# Mutating a minibinder against a nuclease

The target was a nuclease, or possibly one domain of it, with this sequence: MSRAYYRKRSEATEQERVINWATFYAKDFPELDLLHHIPNGGSRNQLEAANLKRQGVKAGVPDLCLPVARNGKHGLYVEMKWGKNKTTEKQDWWLEQLRQQGYETAVCWTAEEAMDTIAGYLGVVEQTGRKVEE

The starting binder was a helical miniprotein of 80 residues: QDPFDLLDREERERLFRRALAYLRPFTRANGGRPLSAERQEALIARFAAASPDPRVREFLGDPRVVDIYHYLYEKAVAAQ

A model of the two together, with the target as the first chain:
Amino acid sequence: MSRAYYRKRSEATEQERVINWATFYAKDFPELDLLHHIPNGGSRNQLEAANLKRQGVKAGVPDLCLPVARNGKHGLYVEMKWGKNKTTEKQDWWLEQLRQQGYETAVCWTAEEAMDTIAGYLGVVEQTGRKVEE
Amino acid sequence: QDPFDLLDREERERLFRRALAYLRPFTRANGGRPLSAERQEALIARFAAASPDPRVREFLGDPRVVDIYHYLYEKAVAAQ
Repeated sequence: MSRAYYRKRSEATEQERVINWATFYAKDFPELDLLHHIPNGGSRNQLEAANLKRQGVKAGVPDLCLPVARNGKHGLYVEMKWGKNKTTEKQDWWLEQLRQQGYETAVCWTAEEAMDTIAGYLGVVEQTGRKVEE
Repeated sequence: QDPFDLLDREERERLFRRALAYLRPFTRANGGRPLSAERQEALIARFAAASPDPRVREFLGDPRVVDIYHYLYEKAVAAQ
């Protein structure tokens, strides 16, 4: 059984689904191997959080980065959300700074939205099925 | 073994087209709306079990592959 069917949907489940999708399609579209998660804080452990901050983790950085040039942009950053959650002021600041530096940005509330965004940015078409003749 | 390596691109695409065709009568019976994820999973399992190819059964038995098929199915239904 798919793990995603039996878990309450959240930002984390949607991000996992995007990563799984990218892994699946990287066999056909190798640029998807470059899609990666950027840790952006939110640690449960105070010592761990302090260590990560000293190592350069920054709050508000978008969750996913695709460092592939397309459409005159240097890459794509995606902020994952779920439900009625809105971007924070820090996230908005990061998105604007990235746009000013020539990156494409997106905020996505579902895995499907993020997958469509990434596929659109790369100019790739997944096979979604066509009418079968029989 | 990575299930994503079991079939090549043409085989995966053909397999999805066959799976979608298998689900189509059930989708029509559901008013043309996407089936629940649970029903999709059950029907994909039935489709896979009927295949004589052990690679197909292993491929569609992987929950990561099934999740991709859910996404592709819903995308295909929305486009109709």

The site centred on a helical stretch of the target, where aromatic W21, F24 and Y25 lay among polar R17, N20, K27 and D28. It extended to the target's N-terminal residues, to a helix bearing E112, M115 and D116, and to the C-terminal tail. The binder met this surface mainly with its opening loop, helix 1 and helix 4.

All the structures and binding effects described here were computed, and none was measured. A script made each candidate by mutating the parent, the best design up to that point.

1. With E41->D, in helix 2, predicted affinity fell. The glutamate had only grazed the target's M1 and S2, and aspartate offered the same charge on a shorter side chain. The candidate could not be placed reliably on the target, and so marginal a contact did not explain the loss. The starting design remained the parent.

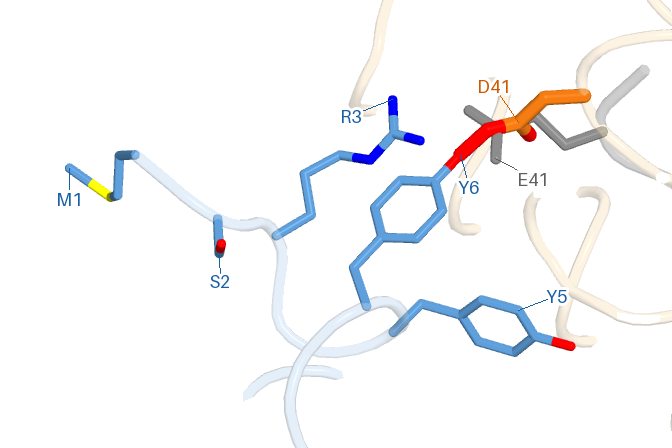
E41->D is shown near target M1, S2, Y5 and Y6, with the old side chain in gray, the new one in orange and target residues in blue. Dashes in these pictures mark polar contacts in a single prediction; the discussion ignores those that don't recur across predictions.

2. D2->K + F16->T + Y71->I came out behind in the prediction and was dropped. In the parent, loop residue D2 formed a salt bridge with target K27, and F16 in helix 1 rested against target T128. Y71, in helix 4, lay against target W21, E112 and M115 and hydrogen bonded to D116 and E126. No dependable complex emerged, but a charge reversal and the removal of two aromatic rings were all plausible costs.

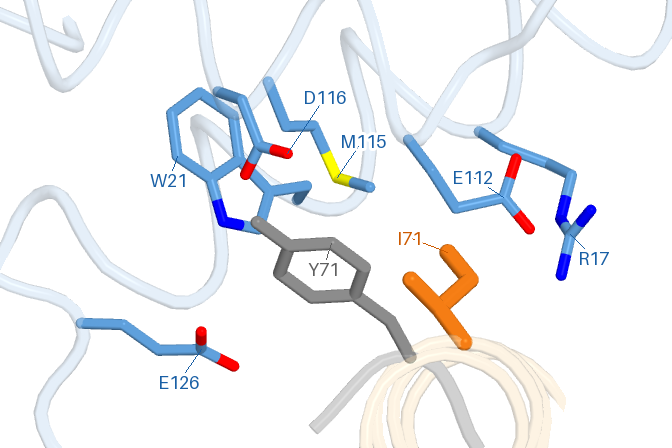
Y71->I is shown among target W21, E112, M115, D116 and E126.

3. H70->R, in helix 4, made the modelled interaction weaker, so the parent stood. The histidine had leaned on target Y5. A long, charged arginine may have been a poor substitute for a compact ring beside that tyrosine, although its own contacts could not be established.

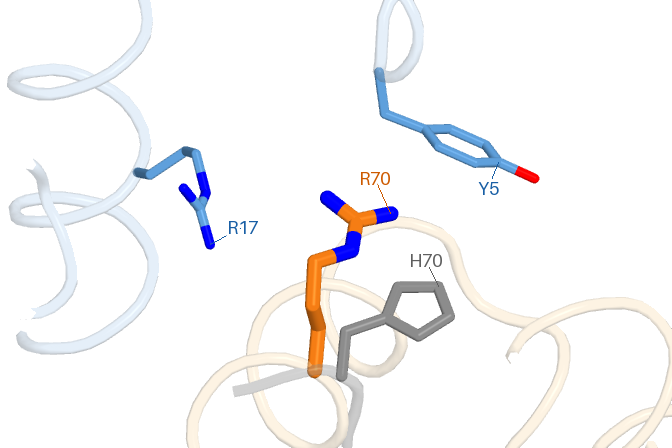
H70->R appears beside target Y5 and R17.

4. For D5->N + R64->K + D67->A, predicted affinity fell sharply, and nothing was kept. The binder's loop residue D5 had paired with target K27, while in helix 4 D67 had paired with target R17 and R64 had lain against target N20. Neutralising both acids removed the charges behind those salt bridges. With the candidate's placement uncertain, that cost could not be separated from the change at position 64.

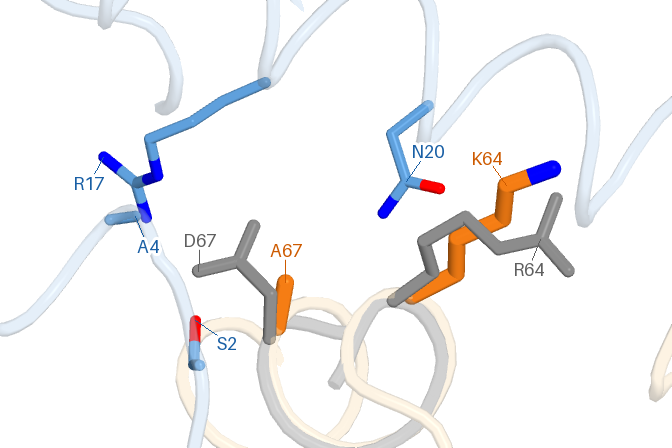
D67->A and R64->K are shown near target R17 and N20, with the candidate laid onto the parent's pose.

5. R9->I + E41->K + I68->W finished far behind the parent in the prediction and was discarded. R9 in helix 1 had contacted target D28 and F29, E41 had been peripheral, and I68 in helix 4 had nestled against target W21 and F24. Tryptophan may have been too bulky beside those rings, but there was no trustworthy structure to check, and the other mutations both altered charge.

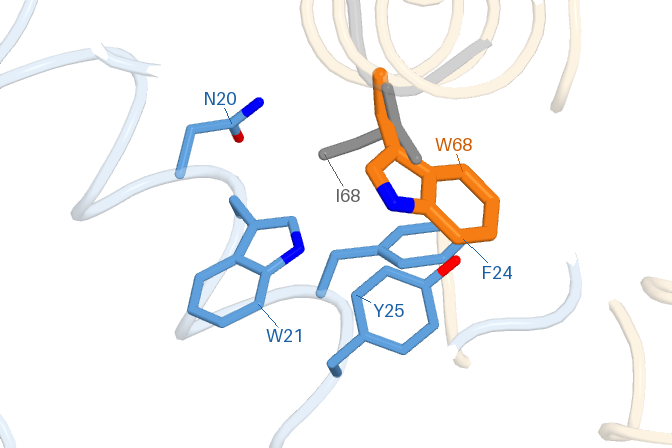
I68->W is shown with target W21, F24 and Y25, the candidate superimposed on the parent's pose.

6. After D67->Q + I68->H + L72->Y, all in helix 4, the modelled interaction got much weaker, and the parent was retained. The mutations removed the charge facing target R17, put a polar ring where isoleucine had met target W21 and F24, and enlarged a residue that had only brushed target Y25 and the tail. The first two seemed the likelier costs, though the binding geometry was unresolved.

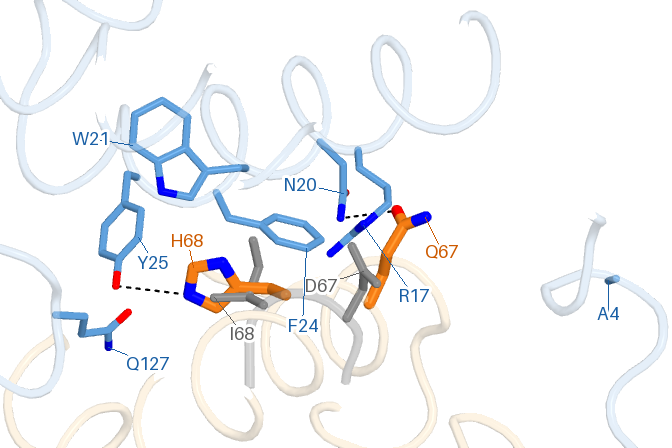
I68->H and D67->Q appear with target R17, N20, W21, F24 and Y25.

7. R64->S, at the start of helix 4, lowered predicted affinity steeply and was rejected. The arginine had lain along target N20 and made a backbone hydrogen bond with it. Serine would offer far less surface there, yet that local contact hardly accounted for so large an effect, and the candidate gave no reliable complex to inspect.

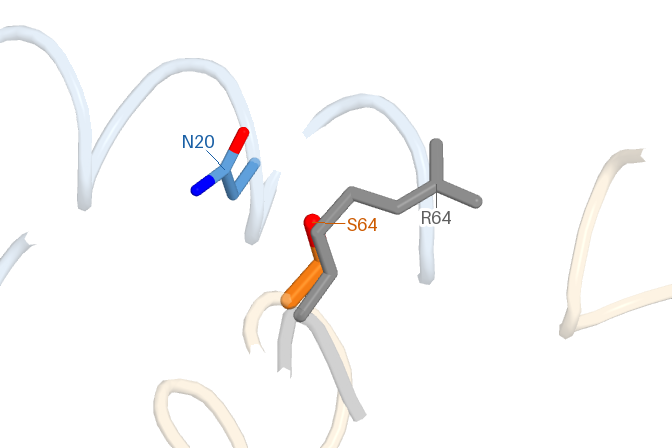
R64->S is shown next to target N20.

8. L72->P came out behind in the prediction, leaving the parent unchanged. The leucine had made only glancing contact with target Y25, E126, Q127 and T128. Proline lacks the backbone amide hydrogen that a helix uses, so it may have distorted helix 4 beside the binder's Y71. How the candidate sat on the target remained unclear.

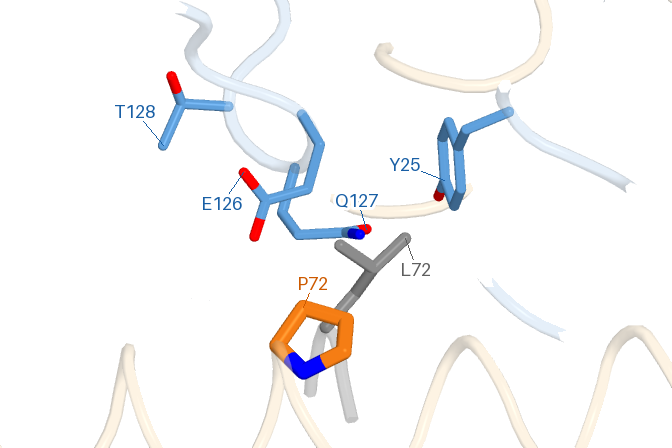
L72->P is shown near target Y25, E126, Q127 and T128.

9. With V66->E, also in helix 4, the modelled interaction got weaker, and valine stayed. It had made no consistent contact with the target, and the candidate could not be positioned with confidence, so contacts offered no explanation. A new charge might have disturbed the binder's own packing.

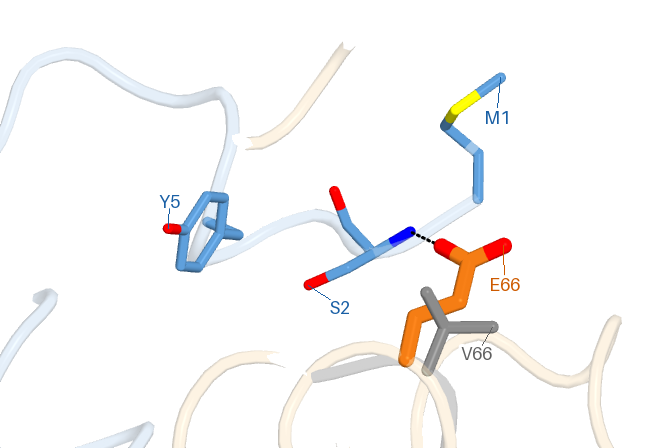
V66->E appears with target M1, S2 and Y5.

10. R9->K + R12->D + L20->N, all in helix 1, brought a large fall in predicted affinity and was set aside. The binder's R12 had rested on target F24 and formed a salt bridge with D28, while its R9 touched target D28 and F29. L20 had no regular partner on the target. No convincing arrangement was found, but aspartate at position 12 could have repelled target D28, and asparagine at 20 could have weakened the fold.

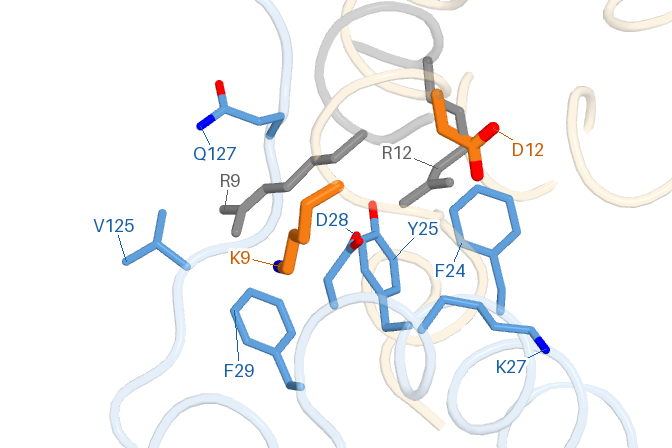
R12->D and R9->K are shown near target F24, K27, D28 and F29, with the candidate overlaid on the parent's pose.

11. With F4->R + F26->D + E41->D, predicted affinity rose, and this candidate became the parent. In the opening loop, R4 kept the phenylalanine's contacts with target F24 and K27 and hydrogen bonded to the backbone of T23, as arginine's long stem and polar tip allow. D41 now touched and hydrogen bonded to target Y6, which binder A37 and E38 also reached. Position 26, in helix 1, stayed off the interface. Some contacts went, including the D67 salt bridge to target R17 and the packing of R64 against target N20. Since E41->D alone had come out behind, any benefit from it apparently depended on its companions.

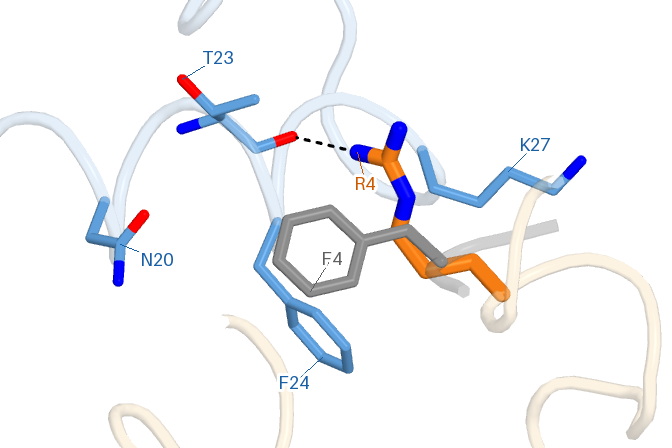
F4->R is shown with target N20, T23, F24 and K27.

12. L20->V + P63->T + I68->W left the modelled interaction much weaker and was not carried forward. P63, in the loop before helix 4, had touched target R3, and I68 had fitted against target W21, F24 and Y25, while L20 had no steady contact. The new geometry was uncertain. A second large loss with tryptophan at 68 suggested limited room, although that mutation was never tested alone.

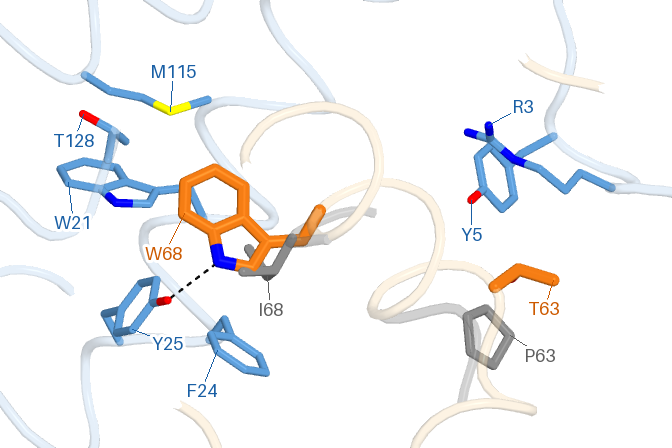
I68->W and P63->T appear with target R3, W21, F24 and Y25.

13. A37->P, in helix 2, came out ahead in the prediction and was kept. Proline lay against target Y6 just as alanine had, and elsewhere the binder's R9 gained contact with target F29. The local contacts did not explain the gain, though proline's restricted backbone may have steadied this part of the binder.

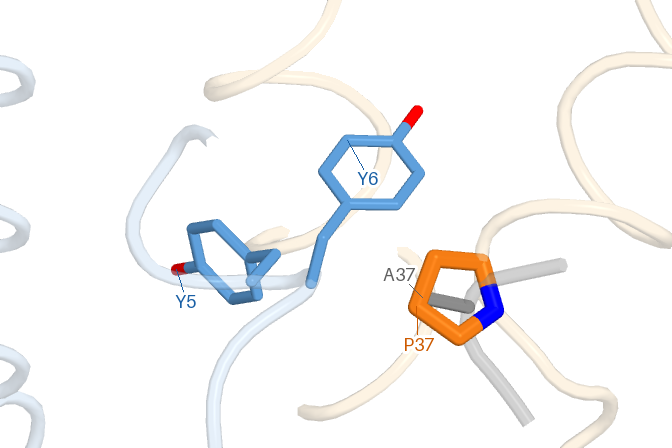
A37->P is shown beside target Y5 and Y6.

14. For R4->M + L60->F + E74->K, predicted affinity fell a long way, and the parent stood. Methionine still touched target F24 but lost the arginine's contacts with T23 and K27. In helix 4, E74 had touched target Y5 and paired with R17, whereas lysine paired with target E112 and sat near the target's like-charged R9. Position 60, in helix 3, stayed out of contact. Binder P63 and D67 also lost their polar links to target R3, and the losses apparently outweighed added contacts with target N20 and W21.

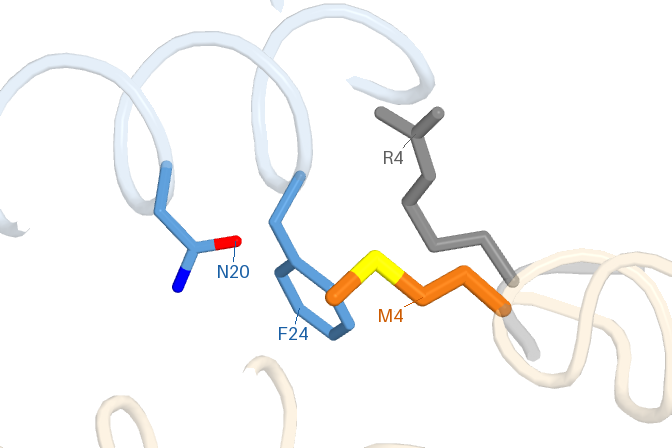
R4->M is shown near target N20 and F24, with the parent laid onto the new pose.

15. R4->M + H70->Y + L72->D came out far behind in the prediction and was dropped. The binder shifted on the target, and M4 again held only target F24. Position 70 exchanged target Y5 and Y6 for R3, while position 72 traded contact with target T128 for a hydrogen bond to Y25. The D67 salt bridge to target R17 returned, but the D41 hydrogen bond to target Y6 disappeared. Loosening around target T23 and Y6 was a plausible cause.

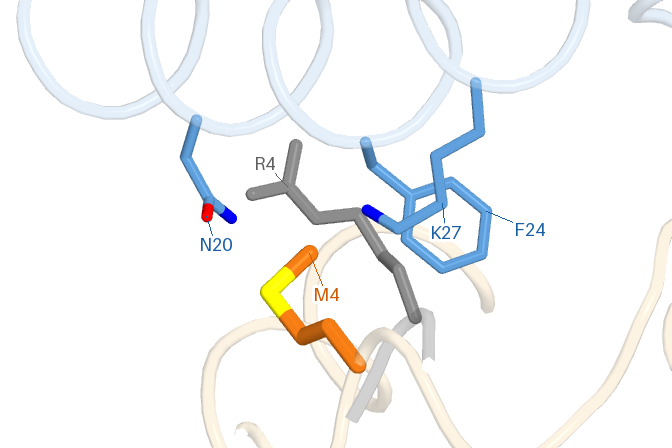
R4->M appears with target N20, F24 and K27, the parent superimposed on the new pose.

16. After E13->R + P37->A + H70->Y, the modelled interaction got far weaker, so the parent was unchanged. In helix 1, R13 touched target T128 as glutamate had. A37 no longer held target Y6, and Y70 left target Y5 and Y6 and merely skimmed R17. Salt bridges also rearranged, with target R3 passing from binder D67 to D41 and binder K75 losing target E126. Reduced contact with the target's N-terminal tyrosines may have mattered, but no mutation could be singled out.

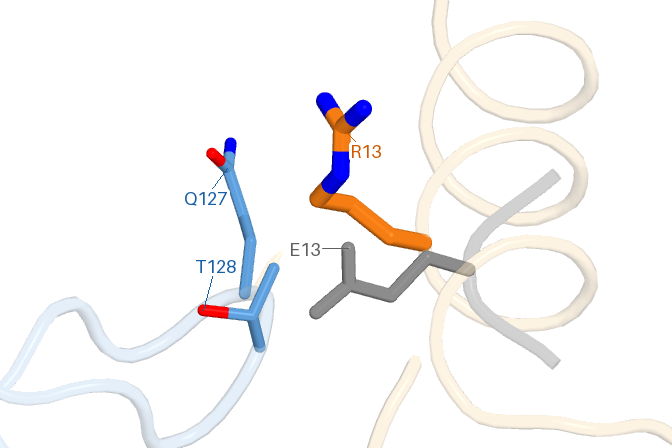
E13->R is shown beside target Q127 and T128.

17. With F59->H + L72->D + E74->G, the modelled interaction got stronger, and all three mutations were kept. H59, in helix 3, preserved a ring against target F24. D72 gave up target T128 and hydrogen bonded to Y25, a natural pairing of carboxylate and hydroxyl, while G74 lost the contacts with target Y5 and R17. Binder R4 moved its hydrogen bond from target T23 to N20, R64 regained its backbone bond with target N20, and R12 met target F24 as binder F16 left it. D72 had made the same bond in candidate 15, so that bond alone did not ensure a gain.

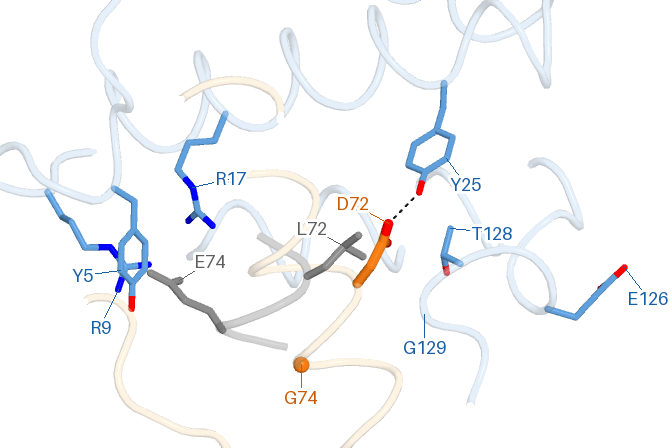
L72->D and E74->G are shown with target Y5, R17, Y25 and T128.

Candidate 17 was the best design overall and finished far ahead of the start in the prediction, with a confidently modelled interface. It carried F4->R + F26->D + A37->P + E41->D + F59->H + L72->D + E74->G.

Its sequence was: QDPRDLLDREERERLFRRALAYLRPDTRANGGRPLSPERQDALIARFAAASPDPRVREHLGDPRVVDIYHYDYGKAVAAQ

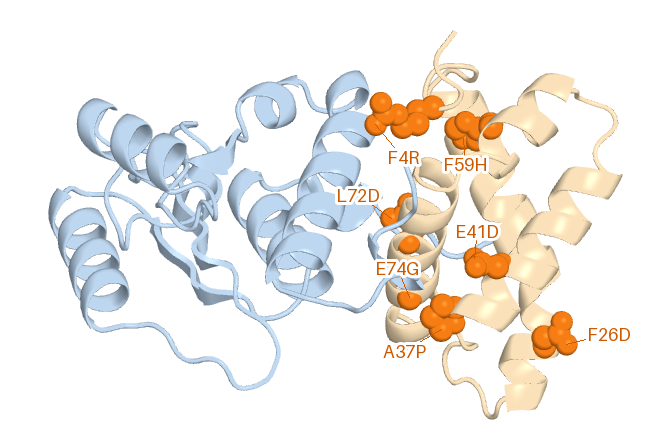
The whole final complex is shown with the target in pale blue, the binder in pale orange and the side chains that differ from the start as orange spheres.

The predictions favored a binder that covered the target's aromatic patch and matched the charges around it. Helix 4 carried the centre, with a medium-sized hydrophobic residue at 68 against target W21, F24 and Y25, and a tyrosine at 71 that lay on target W21 and M115 and hydrogen bonded to D116. A ring at 59 and arginines at 4 and 12 covered target F24. Around these, binder acids at 5 and 67 met target K27 and R17, while basic residues at 12 and 75 met target D28 and D116. Most of these preferences rested on contacts and combined mutations, as did the aspartates at 41 and 72 that bonded to target Y6 and Y25.

Single mutations gave the clearest evidence, favoring proline at binder position 37, arginine at 64, valine at 66 and histidine at 70 over the alternatives tried alone. The predictions went against proline at 72 within helix 4, and against combinations that put tryptophan at 68, methionine at 4 or tyrosine at 70, or that removed the charges complementing the rim of the site.